# Mutating a minibinder against a DUF4440 domain-containing protein

The target is a DUF4440 domain-containing protein from Bacteroidota.

Target sequence: MKKLLIATFLLCASLQVNAQEKYMKNVAETEAVSKNVMQLFTKGDISESFDLITPYWPLPYNEIEALEEKTLKYVNIIEQRFGKSIGFLRVKRETIKDIAIRETYIIRHKFHAMRVIFTYYKSDEGWLINSFKWDDSFTDEFKED

Starting binder sequence: MTDQEAKELIDRQSMGVIIPVDEAFEEAKEYMRENPGKDDREAIIEFLDIYEDKRFKEAFGYR

Predicted starting complex, target first:
């Protein structure tokens, strides 16, 4: 009994809870997720944006929570300095055959622009989020090759 | 946690400003050494919050 309880406690303390619960069924669903996330993200609905992508993202919850907290803080600073967003557009879509998709978006603010990049990967069971990132390096999109 | 896994975590956690992963990893190792009782992933995430906050303020917080 006591040895079993100790072993159970140590095992639970070492477990990481993966956020991924489901798959996107096809390419159309990946495009819907990107569009819906961009609509929420651009409106400043950051928590809702992360809630939408989290079930498809095979990372521990604490990693995703850290990204969300960071994003909430930084978007607030960006909006204070450069104004609220005034829209977004997709500027690039790339594929690796039929197994990976990368979509690049730009969010426009009054005095600055932000880049948002989604990467999707097709596993045997369906599509997953491989990466969701944003930064201020929108000028990298001037590069054609 | 391997060095490669730590660098991948640093890369995945990089948002807002571009992080030089190799330099950040060396600083993260020092942070982990200073916090030996903390889980490696939690220590790296905590370190990155401090590291990125400083760099973000430098890039966006002043005019």
């Amino acid at each position: 009994m006591k040895k079993l309880l100790i072993a159970t406690f140590l095992l639970c303390a070492s477990l990481q809870v993966n956020a991924q619960e489901k798959y996107m069924k096809n390419v159309a669903e990946t495009e819907a997720v990107s569009k819906n996330v961009m609509q929420l993200f651009t409106k400043g609905d950051i928590s809702e944006s992360f809630d939408l992508i989290t079930p498809y993202w095979p990372l521990p919850y604490n990693e995703i929570e850290a990204l969300e907290e960071k994003t909430l803080k930084y978007v607030n600073i960006i909006e204070q300095r450069f104004g609220k967003s005034i829209g977004f557009l997709r500027v690039k879509r790339e594929t690796i055959k039929d197994i990976a998709i990368r979509e690049t978006y730009i969010i426009r603010h009054k005095f600055h622009a932000m880049r948002v990049i989604f990467t999707y990967y097709k596993s045997d069971e369906g599509w997953l989020i491989n990466s969701f990132k944003w930064d201020d390096s929108f000028t990298d999109e001037f590069k054609e090759d | 946690m391997t060095d490669q896994e730590a660098k991948e975590l640093i890369d995945r956690q990089s948002m807002g400003v571009i992080i030089p992963v190799d330099e950040a990893f060396e600083e993260a190792k020092e942070y982990m050494r200073e916090n030996p009782g903390k889980d490696d992933r939690e220590a790296i995430i905590e370190f990155l919050d401090i590291y990125e906050d400083k760099r973000f303020k430098e890039a966006f917080g002043y005019r």

All structures and binding effects described here are computational predictions, not experimental measurements.

## 1. L9→Y/I19→V/E52→L

Predicted binding after L9→Y/I19→V/E52→L is far weaker than for the starting design, which remains the reference, the best design so far. In the reference, binder L9 rests against target E63, binder E52 forms a salt bridge with target K70, and binder I19 has no steady partner. Leucine cannot form that bridge, but the mutant has no reliably modelled pose, so the responsible mutation is unknown.

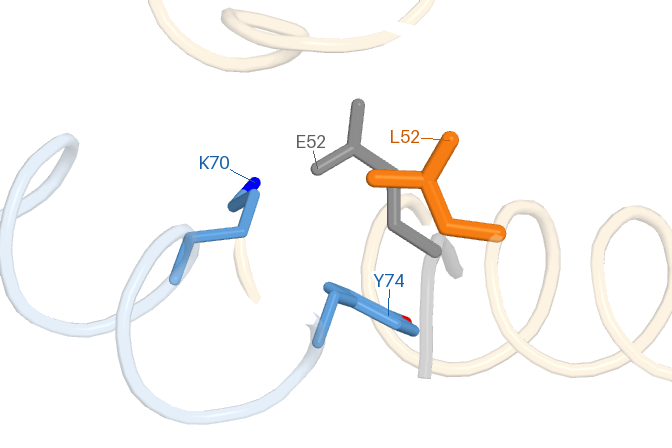
E52→L beside target K70 and Y74, with the old side chain in gray, the new one in orange and target residues in blue. Dashes in these pictures mark polar contacts in a single prediction; only those that persist from model to model count as bonds in the text.

## 2. L9→Y/F60→Y

Introduced into the binder, L9→Y/F60→Y improves predicted affinity, and both mutations are carried forward. Y9, in the binder's first helix, still lies against target E63 and now hydrogen-bonds to it. Y60, in its third helix, keeps the contacts with target R81, F82 and D136 and adds a hydrogen bond to D136. Tyrosine plausibly suits both sites by combining a packing surface with a donor for an acidic neighbour.

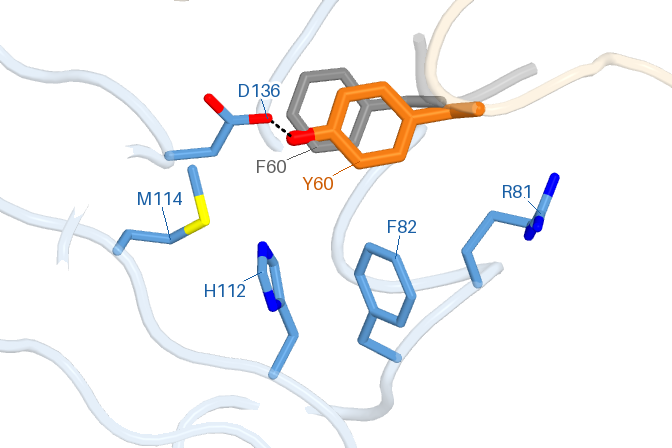
F60→Y among target R81, F82, H112, M114 and D136.

## 3. Q13→F/S14→Y

Carrying Q13→F/S14→Y, the binder is predicted to interact far more weakly than the reference. Binder Q13 hydrogen-bonds to the backbone of target E63, and S14, in the following binder loop, to target K133. Two aromatic rings may crowd this polar junction, although the complex is too uncertain to confirm it.

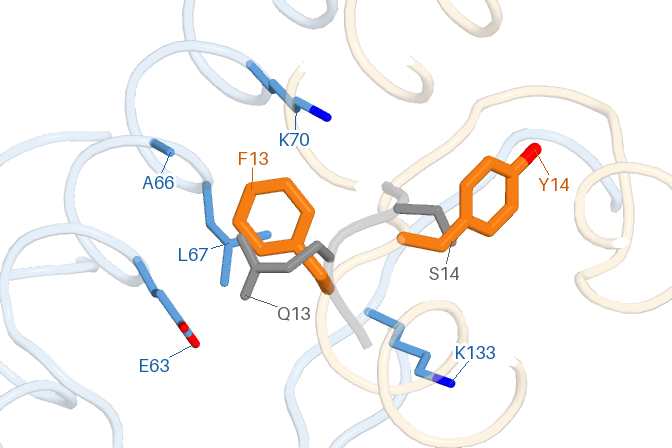
Q13→F/S14→Y near target E63, L67, K70 and K133.

## 4. I45→E/F56→L

Computed affinity following I45→E/F56→L decreases sharply, and no dependable pose emerges. Binder I45 only grazes target N62 and A66, whereas binder F56 sits against target Y74, I77 and I78. Leucine may cover this hydrophobic patch less well, and glutamate may be repelled by nearby target E63; the two effects cannot be separated.

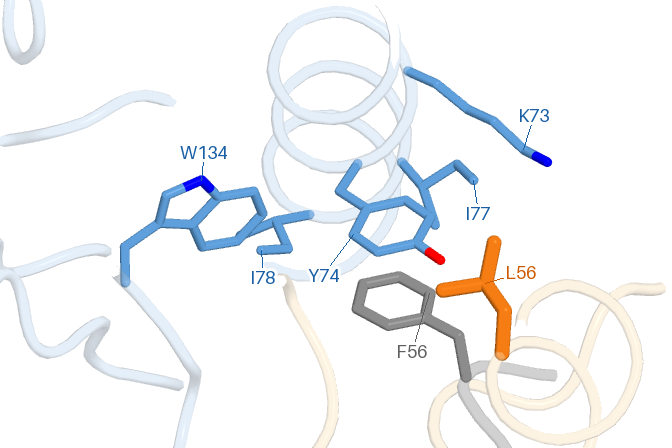
F56→L facing target Y74, I77, I78 and W134.

## 5. R12→H

For the binder carrying R12→H, modelled association is strongly disfavored relative to the reference. Binder R12 lies against target L59 and forms a salt bridge with target E63. Histidine offers neither an aliphatic stem nor a dependable positive charge, so it may serve neither partner, though the mutant cannot be placed with confidence.

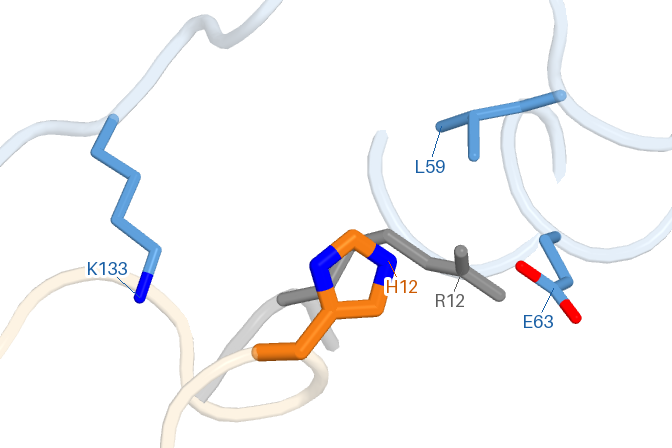
R12→H near target L59, E63 and K133.

## 6. Q13→V/I18→Q/E52→W

Binding after Q13→V/I18→Q/E52→W is predicted to be much weaker. The mutations remove the side chains that hydrogen-bond to the backbone of target E63, pack against target D135 and S137, and pair with the charge of target K70, respectively. Without a credible pose, the contacts cannot say which loss matters.

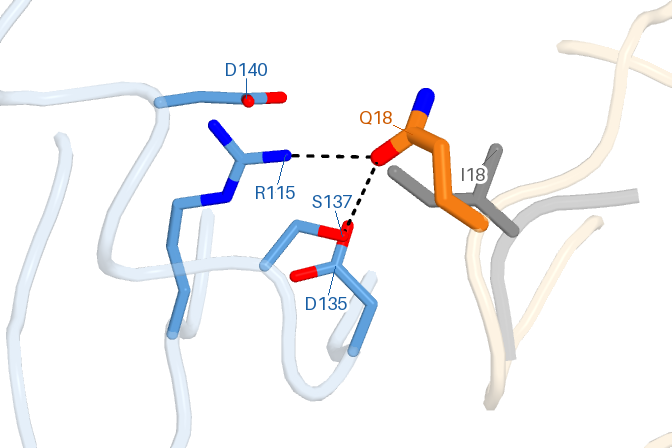
I18→Q beside target R115, D135, S137 and D140.

## 7. Y60→F

The reversion Y60→F compromises predicted affinity. Phenylalanine still touches target F82 and D136 and also meets H112, but the hydrogen bond to D136 disappears, as does the contact of binder M15 with target K70. Because only a hydroxyl is removed, this step suggests that it contributes to the gain in step 2.

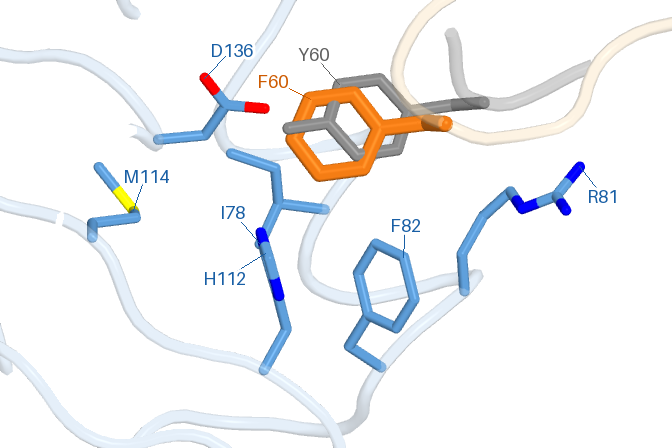
Y60→F among target R81, F82, H112 and D136.

## 8. Q13→M

With Q13→M, the binder forms a stronger predicted interaction and becomes the new reference. Methionine gives up the hydrogen bond to the backbone of target E63, but packs against both E63 and L67 and retains its own backbone bond to target K70. A flexible nonpolar chain reaching L67 appears to be worth more than the amide's hydrogen bond.

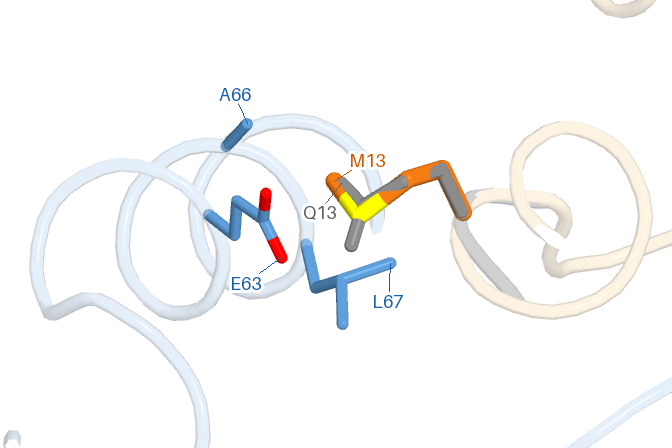
Q13→M against target E63, A66 and L67.

## 9. L48→K

Predicted affinity decreases following L48→K. This third-helix position is peripheral: leucine just brushes target K70, and lysine target L67. The larger changes lie in the binder's first helix, where Y9 stops packing against target E63 and R12 leaves target L59 and E63 for N130 and S131. The added charge may disturb that region indirectly, as its own contacts explain little.

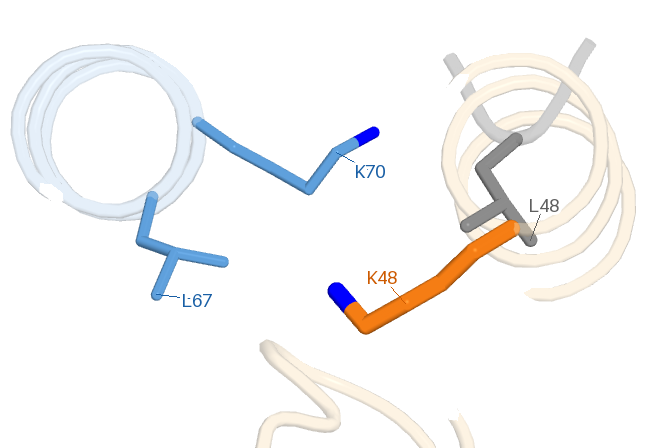
L48→K near target L67 and K70.

## 10. D53→W/F56→M

For the binder carrying D53→W/F56→M, computed association is about on par with the reference, which is retained. Binder W53 trades a salt bridge with target K73 for packing along K73, Y74 and I77, while binder D49 takes up a bridge to K73. Binder M56 keeps target Y74 and I78 but loses W134. Gains and losses on this largely nonpolar surface may cancel.

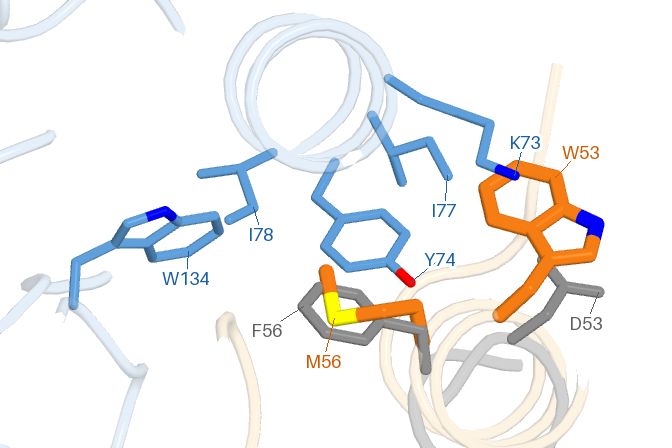
D53→W/F56→M along target K73, Y74, I77, I78 and W134.

## 11. M15→L/E52→N

Modelled binding after M15→L/E52→N is far weaker. In the binder loop, L15 keeps target L67 and W134 and touches K133, but loses K70 and F132. Binder N52 stays against target Y74 without the salt bridge to K70. Either the altered shape in the loop or the missing charge could be responsible.

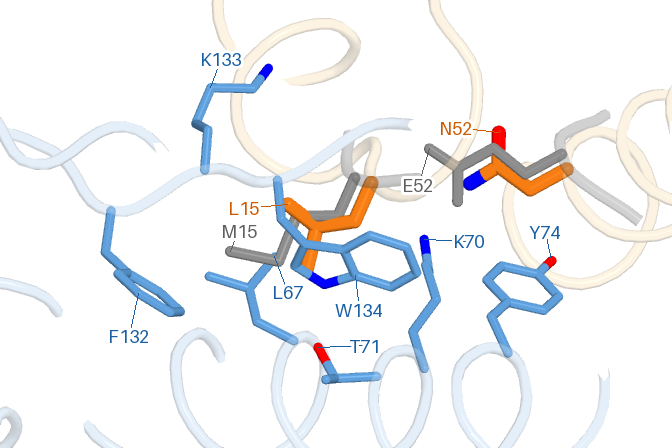
M15→L/E52→N with target L67, K70, Y74, F132 and W134.

## 12. I18→K/E52→N

Introducing I18→K/E52→N improves computed affinity, and both mutations enter the reference. Binder loop residue 18 exchanges packing against target D135 and S137 for a salt bridge with D140, despite the like charge of nearby target R115. Binder N52 lies against target K70 and Y74, and binder D49 now pairs with K70. Lysine plausibly suits this mostly acidic patch, and the tolerance of N52 here points to M15→L as the likelier problem in step 11.

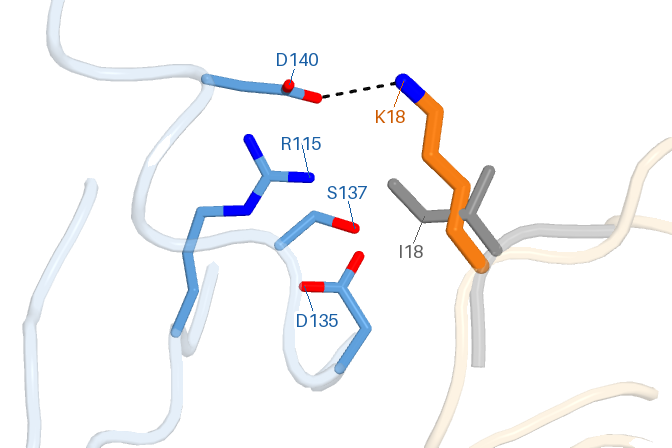
I18→K beside target R115, D135, S137 and D140.

## 13. M15→Y/D53→V

Carrying M15→Y/D53→V, the binder is expected to interact far more weakly than the reference. Binder Y15 keeps methionine's partners, adding target K70 and a hydrogen bond to the backbone of target F132. Binder V53 loses the salt bridge to target K73 and a hydrogen bond to Y74. These polar losses, or strain from the larger ring, may outweigh the added contacts.

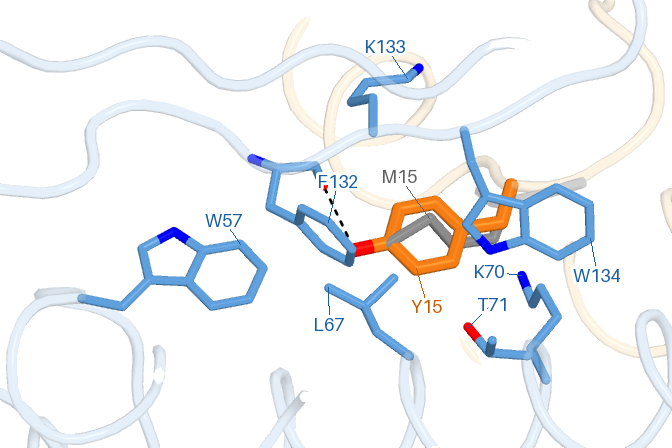
M15→Y among target L67, K70, F132, K133 and W134.

## 14. F56→I/Y60→N

Following F56→I/Y60→N, predicted affinity falls steeply. Binder I56 retains target Y74 but no longer reaches I77 or I78. Binder N60 merely skims target I77 and R81, where tyrosine covered I78, F82, H112 and D136. Shortening both side chains probably leaves this surface poorly filled.

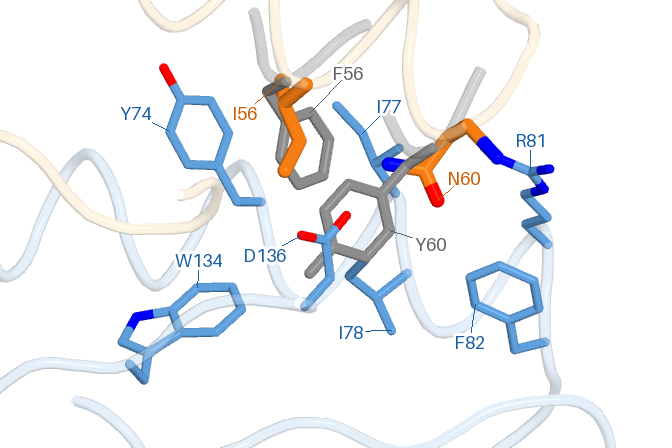
F56→I/Y60→N facing target Y74, I77, I78, R81, F82 and D136.

## 15. R12→L/A59→H

With R12→L/A59→H, modelled association is favored over the reference, and both mutations are kept. Binder L12 forgoes the salt bridge to target E63 and packs against L59 and S131, while binder D11 gains a bridge to target K133. Binder H59 packs against and hydrogen-bonds to target D136, which alanine hardly reached. Neither mutation is isolated, but the charge at position 12 appears dispensable, so step 5 may instead reflect lost aliphatic packing.

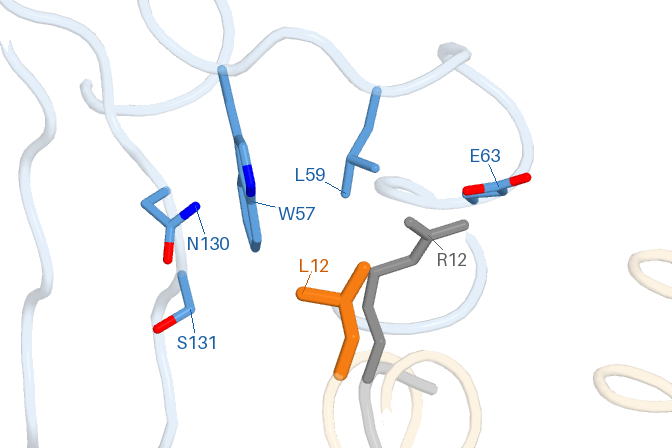
R12→L near target W57, L59, E63 and S131.

## 16. S14→Y/R41→K

Predicted binding after S14→Y/R41→K is weaker. Binder Y14 keeps its backbone bond to target K133 but replaces serine's side-chain hydrogen bond with packing, and binder D11 loses its bridge to that lysine. Binder K41 scarcely reaches target E63, with which arginine formed a salt bridge. The two lost ion pairs are a plausible cause.

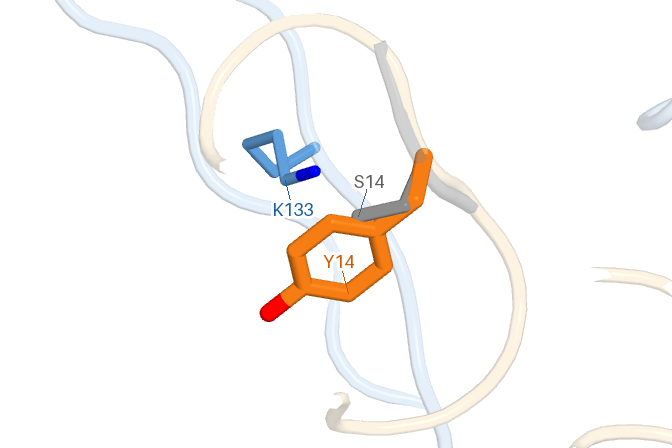
S14→Y beside target K133.

## 17. G16→Q/F56→W

Introduced together, G16→Q/F56→W severely compromises predicted affinity. Binder G16 pairs backbone to backbone with target strand residue W134; in the mutant, the pose shifts, that pairing passes to binder M15, and binder S14 loses its bonds to target K133. Binder W56 gains target K70 and W134 but leaves I78. Added bulk at either position may displace the binder.

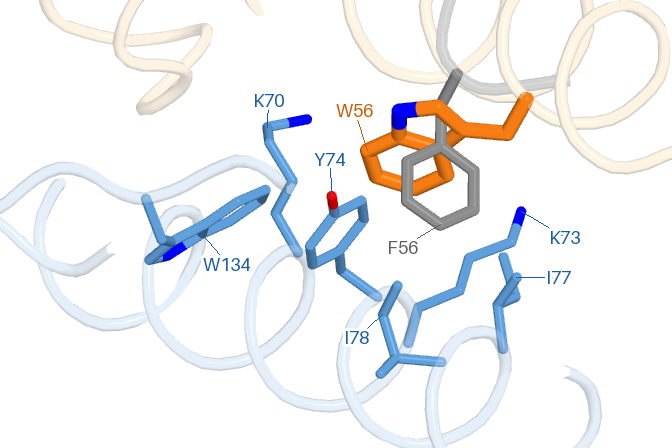
F56→W among target K70, Y74, I77, I78 and W134.

## 18. M15→V/V21→I/I45→F

Carrying M15→V/V21→I/I45→F, the binder forms a stronger predicted interaction, and all three mutations are adopted. Binder V15 keeps target L67 and W134 while exchanging F132 and K133 for K70 and Y74. Binder F45 extends its packing from target E63 to A66, and binder I21, like valine before it, makes no lasting target contact. Better fit against the target's helical surface may explain the gain, but no single mutation can be credited.

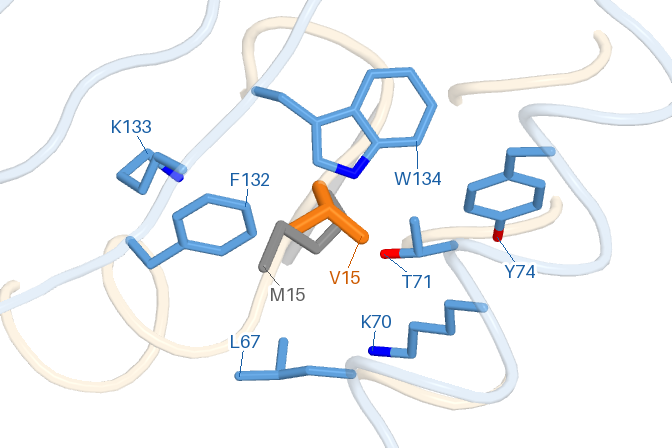
M15→V among target L67, K70, Y74, F132 and W134.

## 19. G16→K/K18→Y

Computed affinity following G16→K/K18→Y decreases greatly. Binder K16 lies against target Y74 and W134 but lacks glycine's backbone pairing with W134. Binder Y18 hydrogen-bonds to target D136 and gives up the salt bridge to D140. Together with step 17, this suggests that a side chain at position 16 obstructs the pairing, although neither step isolates it.

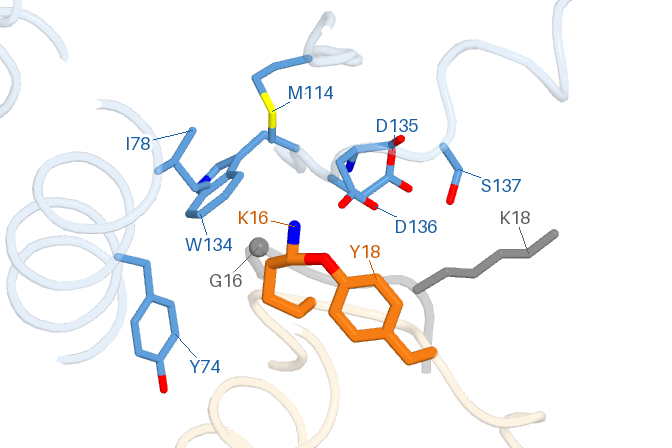
G16→K/K18→Y near target Y74, W134, D136 and S137.

## What the predictions favor

The best design is that of step 18, predicted to bind far better than the start. It carries L9→Y/R12→L/Q13→M/M15→V/I18→K/V21→I/I45→F/E52→N/A59→H/F60→Y.

Final binder sequence: MTDQEAKEYIDLMSVGVKIPIDEAFEEAKEYMRENPGKDDREAIFEFLDIYNDKRFKEHYGYR

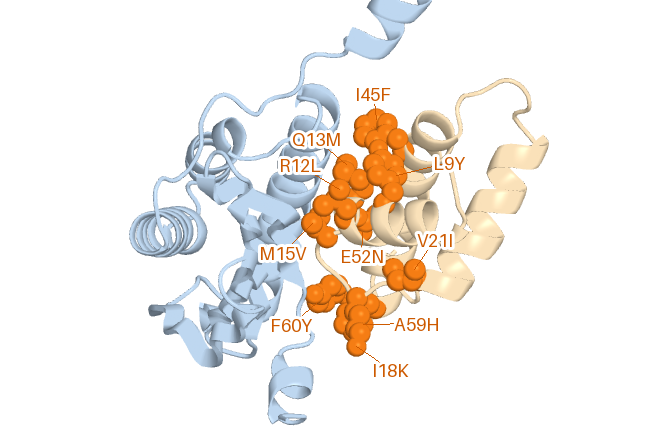
The final complex, with the target in pale blue, the binder in pale orange and side chains that differ from the start as orange spheres.

In the binder's first helix, the predictions favor nonpolar L12 and M13 against target L59 and L67, flanked by binder Y9 bonding to target E63 and binder D11 pairing with target K133. In the binder loop, they favor a small S14, a compact hydrophobic residue at 15, glycine at 16 for backbone pairing with target W134, and lysine at 18 for target D140.

In the binder's third helix, they favor F56 on target Y74, I77 and I78, and rings that can hydrogen-bond to target D136 at 59 and 60. Binder R41 and D53 complement the charges of target E63 and K73, while binder F45 and N52 add contacts with target A66 and K70. Of the adopted mutations, only M13 and Y60 are supported by single changes.

The predictions disfavor histidine at binder position 12 and lysine at 48. On the less certain evidence of combined mutations, they also argue against bulky residues at 14 or 16, leucine or tyrosine at 15, and shrinking 56 and 60 together.